# Shaping a minibinder against a bacterial thioesterase superfamily protein

A histidine stands where one strand of the target gives way to a short glycine-arginine-asparagine loop. Beside it, neighboring strands display a mix of nonpolar and charged side chains. This surface, on a bacterial protein of the thioesterase superfamily, is the site for a 92-residue minibinder. All structures and outcomes here come from computational prediction, and none is an experimental measurement.

Target sequence: MTTPPPLDAAGDKPQGDRSADLTAGQTGHLPDVLGLEWLEAVPGLVRGRMTVAKHHMAPNGFLHAASVIALADSASGYGCVVSLPTGASGFTTIELKSNFLGTARQGDGVACEARLAHGGRNTQVWDAVVTAEATGKTMALFRCTQMVLYPKA

Starting binder: NDEIDRLDDELFDAREDLDEAAEKLARKVRRNGGRARFRWRLSNGHVSIRLEGASPELRRRVRSEVREVKRRARVASRAIRRLLRAIRRLPQ

Predicted structure:
């Protein structure tokens, strides 16, 4: 991936926000295919969203649980990337859990906020809340544990 | 978070010990014309060791180093299980 374009000079995002860079870097990959949009990505916090389309839906008419997981997992993964300790080269996900408390329909906006719950040298834990944009109601609670990777000396 | 921080540090140390054991084996195999390949799987703690180009004599000669890598992998695997149990109890 070549260097992404700089943020707009008049942008309302904080300095150091990686959301535009991450959005550019996902072209052609699963989060792009699913239309995941990143609004903020700073150490300890990622916010993103999606607009529910037919390809997010299960055939039975409910929002597919995997679509919700993809949003929360991507938020947590990007959170881990922007929150890596000095010397780390990346991460791998070792477990996740999601509790589904609500759903959405085609055309609905769905938001996700992921926050760092534990940031160690060796692991990170991210908590994400998925929310229906129209009502503010919680659709899912998600937790992800990642192993931090270091290059060999 | 003191427990999780302590367990995270223990896991970090266990991973370093595993890396050191694996490098020691790799150097000894290389000096004798072979190549060692390692894979440690986080999900089950299994470590896979392949010695390429190693004579039966070299394989016997490095047996203790192979055992040490496996031992360190088991220690690291126990450390990750302890950490994951503690993380699962962390309030959300």
């Amino acid at each position: 991936m070549t260097t992404p374009p700089p943020l707009d000079a008049a942008g309302d995002k904080p300095q150091g926000d990686r959301s535009a860079d991450l959005t550019a870097g996902q072209t052609g990959h699963l989060p792009d295919v699913l239309g995941l949009e990143w609004l903020e990505a700073v150490p300890g916090l990622v916010r993103g969203r999606m607009t529910v389309a037919k390809h997010h839906m299960a055939p039975n008419g409910f929002l597919h649980a995997a679509s919700v997981i993809a949003l929360a997992d991507s938020a947590s993964g990007y959170g881990c990337v922007v929150s890596l300790p000095t010397g780390a080269s990346g991460f791998t996900t070792i477990e996740l859990k999601s509790n589904f408390l609500g759903t959405a329909r085609q055309g609905d906006g769905v938001a996700c906020e992921a926050r760092l719950a534990h940031g160690g040298r060796n692991t990170q834990v991210w908590d994400a809340v998925v929310t229906a944009e129209a009502t503010g109601k919680t659709m899912a609670l998600f937790r992800c544990t990642q192993m931090v990777l270091y290059p060999k000396a | 978070n003191d427990e999780i921080d302590r367990l995270d540090d223990e896991l970090f140390d266990a991973r370093e010990d595993l890396d050191e054991a694996a490098e020691k084996l790799a150097r000894k195999v290389r000096r004798n014309g072979g190549r060692a390949r390692f894979r440690w799987r986080l999900s089950n703690g299994h470590v896979s060791i392949r010695l390429e180009g190693a004579s039966p004599e070299l394989r016997r000669r490095v047996r203790s180093e192979v055992r040490e890598v496996k031992r360190r992998a088991r220690v690291a695997s126990r450390a990750i299980r302890r950490l994951l149990r503690a993380i699962r109890r962390l309030p959300q």

The binder meets the site with two helices, a loop and its C-terminal tail. Each design modifies the running best, initially the starting binder, and is compared with it.

## 1. Ile4Leu

Ile4, in the binder's first helix, rests against the target's His118. With leucine there, computed binding is essentially unchanged, and the change is not kept. Leu4 touches the same histidine, so either of these similarly sized side chains seems to serve.

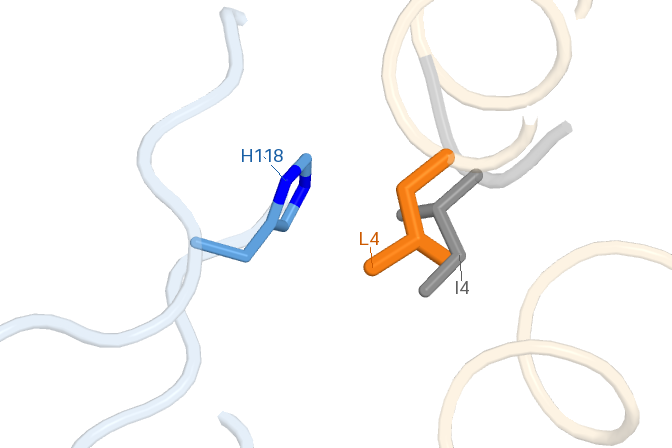
Ile4Leu beside target His118, with the old side chain in gray, the new one in orange and target residues in blue. In every panel, a dashed line is a polar contact in that particular model; some don't hold up in repeat predictions, and the text doesn't count them.

## 2. Asn1Trp and Pro91Thr

The binder's Asn1 has no lasting target contact, while Pro91, in the tail, hydrogen-bonds through its backbone to the target's Arg143. This design scores far below the running best.

Trp1 lies across target Ala117, His118, Val125 and Arg143, and Thr91 hydrogen-bonds to Arg143. However, binder Asp8 loses its hydrogen bond to His118, and binder Gln92 leaves target Asp127 and Phe142. The new contacts may displace better ones, though neither change can be blamed alone.

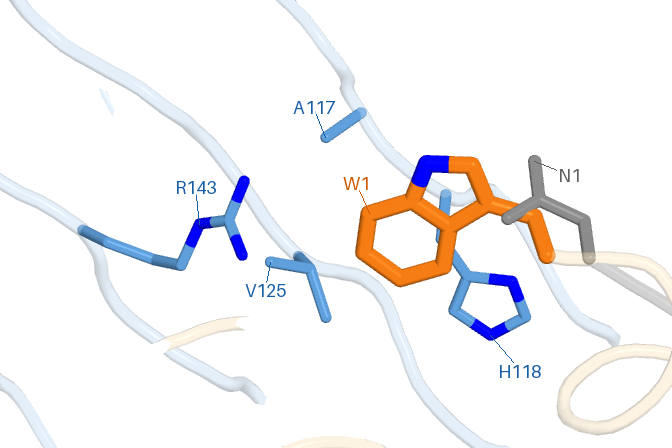
Asn1Trp with target Ala117, His118, Val125 and Arg143.

## 3. Pro91Tyr

Here Pro91, with its backbone bond to target Arg143, is replaced on its own. The design is predicted to bind more weakly.

Tyr91 keeps that bond and covers the same patch as Trp1 did, but binder Leu90 loses its own backbone bond to Arg143, and Gln92 again leaves Asp127. Proline's rigidity may help arrange the tail, which would fit both replacements.

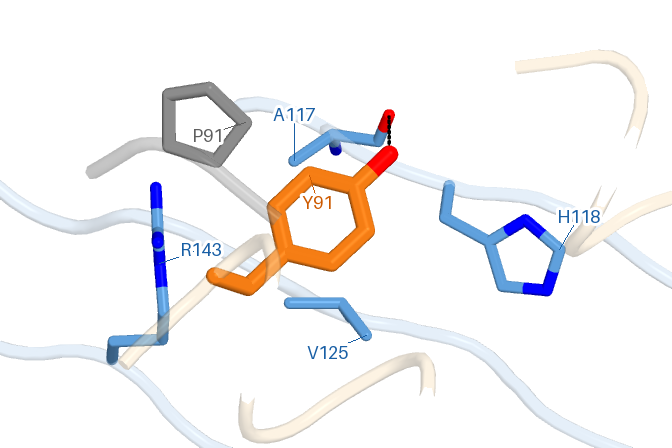
Pro91Tyr with target Ala117, His118, Val125 and Arg143, the old binder superimposed on the new pose.

## 4. Arg15Gly

Arg15, in the first helix, hydrogen-bonds to the target's Asn122 and the backbone of Val148, and leans on Met147. With glycine in its place, computed binding goes down.

Gly15 makes no persistent contact, and binder Leu42 and Ile80 also lose touch with Met147. Removing the side chain probably loosens the packing around this methionine, and glycine may destabilize the helix too.

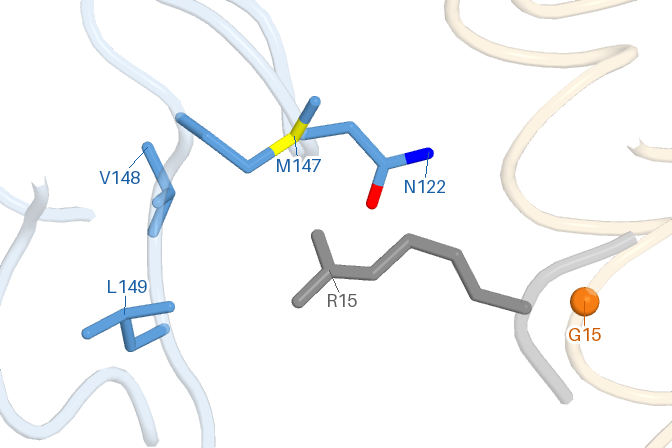
Arg15Gly with target Asn122, Met147, Val148 and Leu149.

## 5. Ser43Pro

Ser43 sits in a binder loop without any regular contact with the target. The proline design scores above the starting binder and becomes the running best.

Pro43 packs against target Ile94, and binder Asp8 gains a hydrogen bond to Asn122, although Arg15 slips off Met147. Proline plausibly helps by stiffening the loop and offering a nonpolar ring to a nonpolar neighbor.

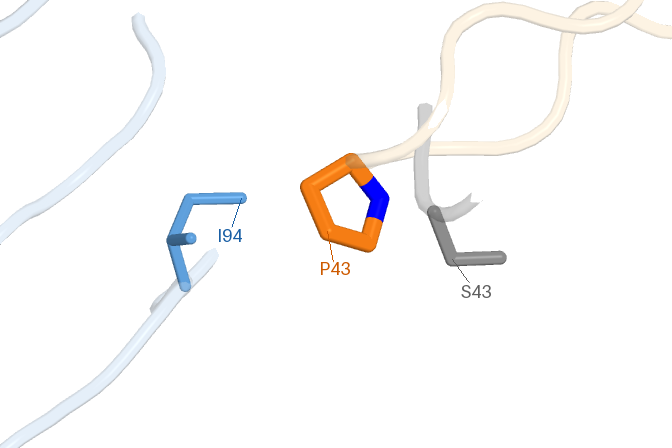
Ser43Pro beside target Ile94, with the old binder overlaid on the new pose.

## 6. Arg15Tyr and Leu84Tyr

Arg15 still bonds to target Asn122 and Val148, while Leu84, in the second helix, touches target Ile94. With two tyrosines, computed binding drops sharply.

Tyr15 reaches Met147 but makes neither hydrogen bond, and Tyr84 stays on Ile94. Binder Leu42 and Pro43 lose their contacts with those same target residues, suggesting that one or both rings crowd out the loop.

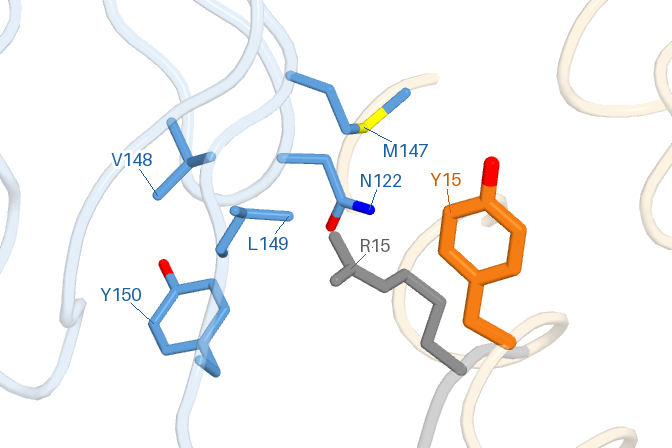
Arg15Tyr with target Asn122, Met147, Val148, Leu149 and Tyr150.

## 7. Phe12Gly and Ile87Val

Phe12, in the first helix, lies against the target's Arg121 and Asn122. Ile87, in the second, rests on Val125. The design is predicted to bind more tightly, and both changes join Pro43 in the running best.

Gly12 only grazes Asn122, and the salt bridge from binder Asp9 to Arg121 disappears. Val87 keeps the Val125 contact and adds a backbone hydrogen bond to Arg143. Binder Leu84 now also reaches Glu95 and Thr145, and Arg15 returns to Met147. Less bulk may let the helices settle more snugly, but the two contributions cannot be separated.

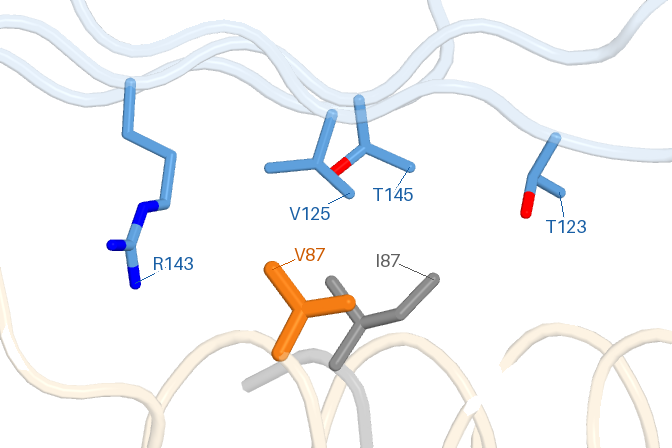
Ile87Val with target Thr123, Val125, Arg143 and Thr145.

## 8. Ile80Met

Ile80, in the second helix, contacts target Met147. The methionine design scores about level with the running best, which stays in place. Met80 touches both Met147 and Ile94, and binder Leu42 also reaches Ile94. A flexible nonpolar chain apparently fits here, but the extra contacts bring no clear benefit.

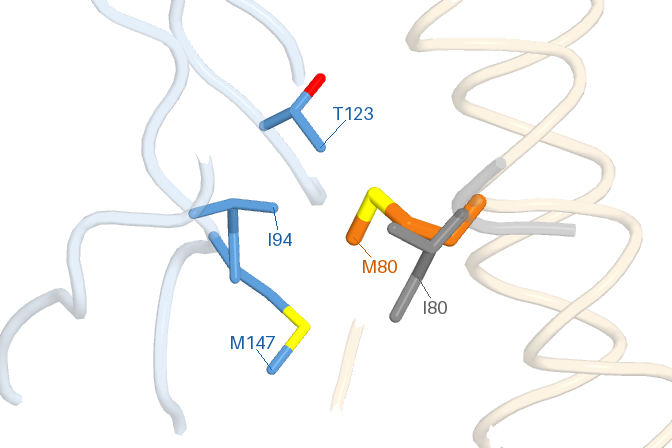
Ile80Met with target Ile94, Thr123 and Met147.

## 9. Leu42Phe and Leu84Phe

The binder's loop residue Leu42 touches target Met147, and Leu84 spans Ile94, Glu95 and Thr145. Computed binding goes down when both become phenylalanine. Each ring keeps its predecessor's partners, so the contacts do not explain the decline. A poorer fit of the larger side chains is one possibility.

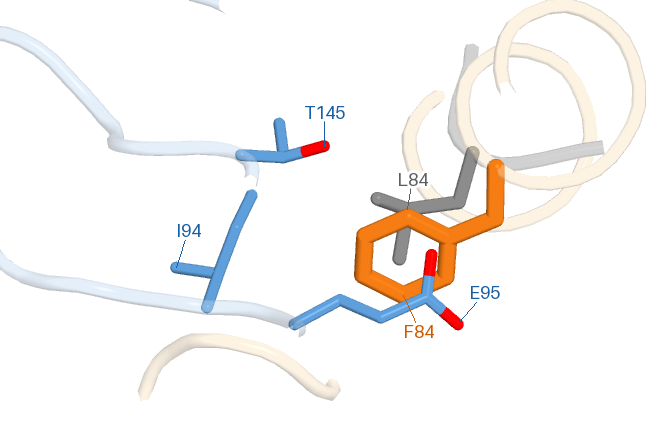
Leu84Phe with target Ile94, Glu95 and Thr145.

## 10. Asp8Gln

Asp8, in the first helix, hydrogen-bonds to the target's His118, Asn122 and Thr123, and to the backbone from Arg121 through Thr123. The glutamine design scores below the running best.

Gln8 retains the bonds to the backbone but loses those to the three side chains. A short carboxylate is well suited to gathering hydrogen-bond donors around a tight loop, and the longer, neutral amide probably fits less well.

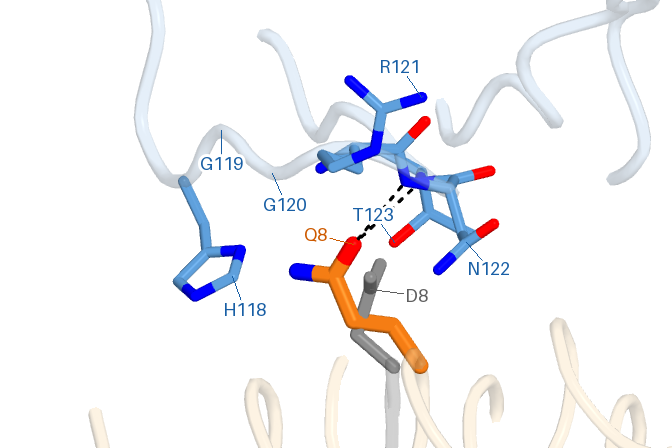
Asp8Gln with the target stretch from His118 through Thr123.

## 11. Glu20Arg and Arg37Glu

Neither Glu20, in the first helix, nor Arg37, in the binder's first strand, holds a contact with the target. Swapping their charges leaves predicted binding about where it was, and the swap is not kept. The new residues also stay clear of the target, which likely explains the indifference.

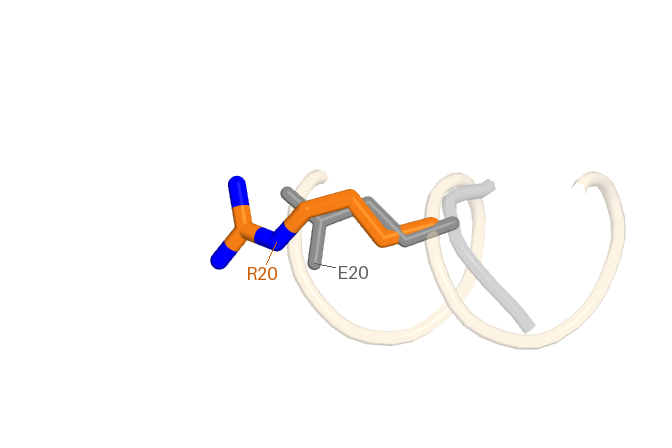
Glu20Arg, with no target residue near enough to be drawn.

## 12. Asp8Gln and Leu11Thr

Asp8 carries its network of bonds to the target loop, while Leu11, one helical turn away, lightly brushes target Asn122, Thr123 and Met147. This design is predicted to bind much more weakly.

Gln8 now hydrogen-bonds only to Thr123, Thr11 just skims Met147, and binder Arg15 loses its bond to Asn122. The decline exceeds that with Asp8Gln alone, suggesting that Leu11 supports the network despite its light contacts.

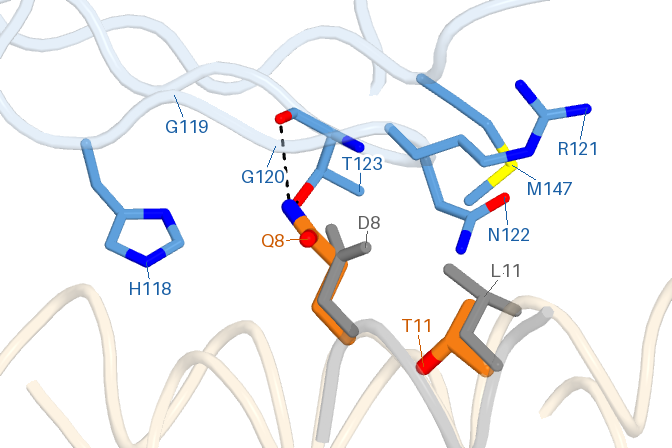
Asp8Gln and Leu11Thr with target His118 through Thr123 and Met147.

## 13. Arg15Leu and Leu90Met

Arg15 bonds to target Asn122 and Val148 and touches Met147. Leu90, in the tail, packs against Arg143 and bonds to it through its own backbone. Computed binding hardly moves, and the running best stands.

Met90 preserves both interactions, while Leu15 keeps only the Met147 contact. Unless the two changes offset each other, arginine's hydrogen bonds are dispensable. Position 15 may mainly need a well-fitting aliphatic stretch, which arginine and leucine supply and glycine and tyrosine do not.

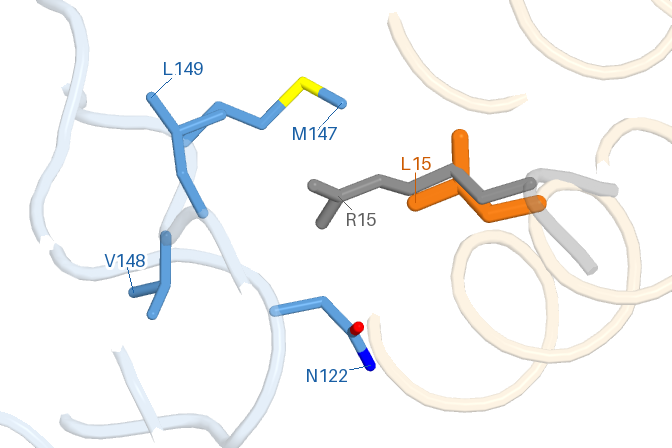
Arg15Leu with target Asn122, Met147, Val148 and Leu149.

## 14. Gly12Thr and Leu84Asn

The binder's Gly12 makes only glancing contact with target Asn122, whereas Leu84 covers Ile94, Glu95 and Thr145. The resulting design scores far below the running best.

Thr12 hydrogen-bonds to Asn122, but binder Asp8 loses bonds to that residue. Asn84 touches only Glu95. Disturbance of the Asp8 network, loss of nonpolar packing, or both could be responsible.

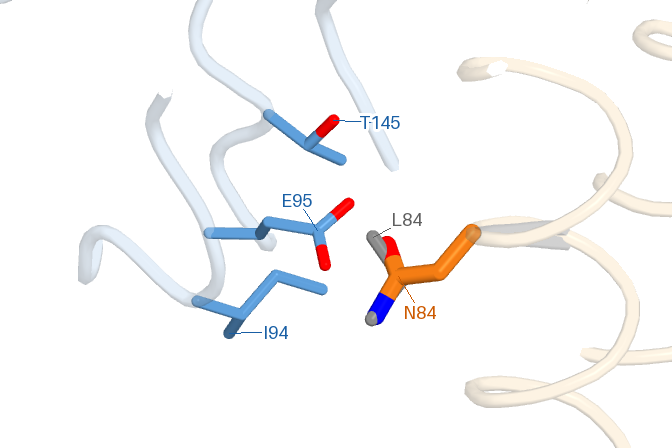
Leu84Asn with target Ile94, Glu95 and Thr145.

## 15. Asp8Thr

This change replaces Asp8, the binder's link to target His118 through Thr123, with a small, branched alcohol. Computed binding goes down steeply.

The prediction cannot place this binder with confidence, so no new contacts can be described. Like glutamine, threonine lacks the negative charge, and it probably also lacks the reach to bridge the loop.

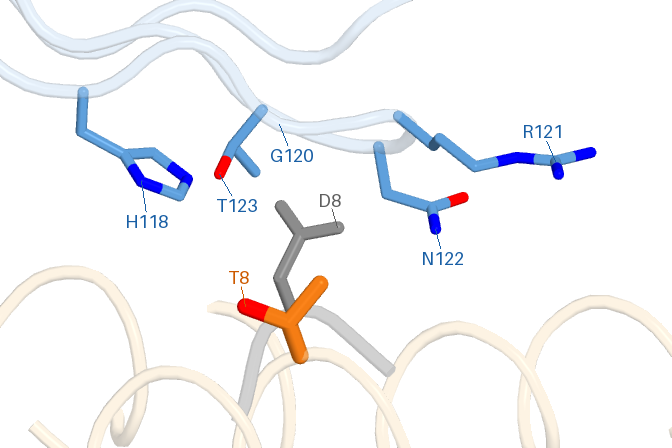
Asp8Thr with target His118 and Gly120 through Thr123, the variant superimposed on the earlier design's pose.

## 16. Leu83His and Leu84Glu

In the second helix, Leu83 rests on target Thr123, and Leu84 on Ile94, Glu95 and Thr145. With both changed, the design is predicted to bind far more weakly.

His83 gains a hydrogen bond to Thr123, but Glu84 leaves Ile94 and Thr145 and brings a negative charge close to Glu95. Binder Asp8 also loses His118. Charge repulsion and lost nonpolar packing are likely contributors, though the histidine may share responsibility.

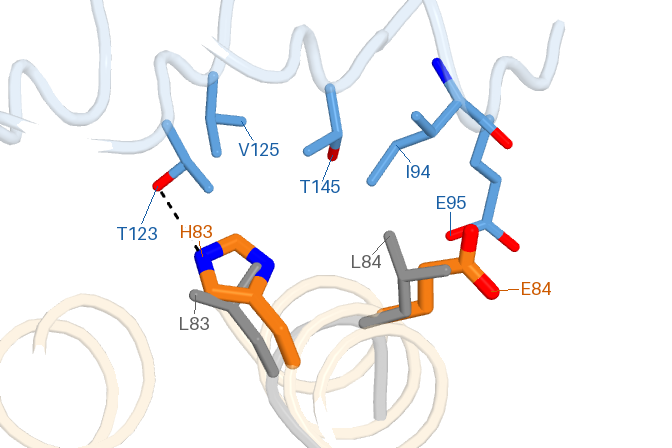
Leu83His and Leu84Glu with target Ile94, Glu95, Thr123, Val125 and Thr145.

## The resulting binder

Design 7 is the overall best, carrying Phe12Gly, Ser43Pro and Ile87Val. It scores far above the starting binder, and its interface is predicted with confidence.

Final binder: NDEIDRLDDELGDAREDLDEAAEKLARKVRRNGGRARFRWRLPNGHVSIRLEGASPELRRRVRSEVREVKRRARVASRAIRRLLRAVRRLPQ

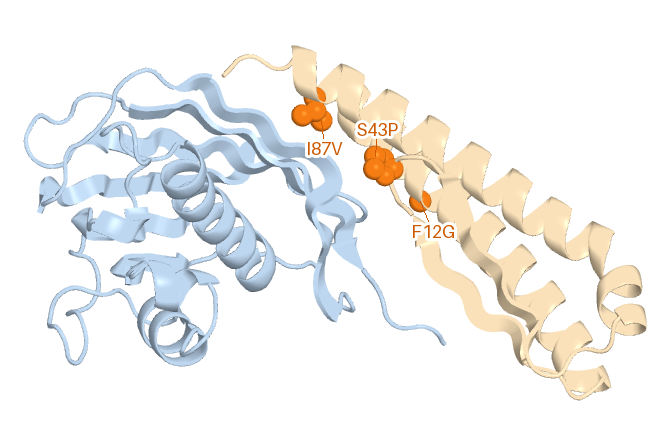
The whole final complex, with the target in pale blue, the binder in pale orange and the side chains that differ from the start as orange spheres.

## What this target wants

The predictions favor aspartate at binder position 8, hydrogen-bonding to target His118 and the stretch from Arg121 to Thr123. Leucine at 11 appears to support it.

On the neighboring strands, they favor moderately sized aliphatic side chains: Leu42 and isoleucine or methionine at 80 against target Met147, Leu83 against Thr123, and Leu84 across Ile94, Glu95 and Thr145. Arginine, or probably leucine, suits position 15. Gly12 and Val87 are favored as a pair. So is proline alone at 43, although its Ile94 contact does not persist in the final model. Binder Arg88 keeps a salt bridge to Glu95, and the backbones of Val87, Leu90 and Pro91 hold Arg143.

The predictions argue against replacing Asp8 or Pro91, or removing the side chain at 15. Aromatic and polar residues at 84 also look unfavorable, especially an acid beside Glu95, though each is tested only alongside another change. Extra contacts alone are a poor guide: both designs that lay a large ring across the target's Ala117, His118, Val125 and Arg143 lose existing interactions and are predicted to bind more weakly.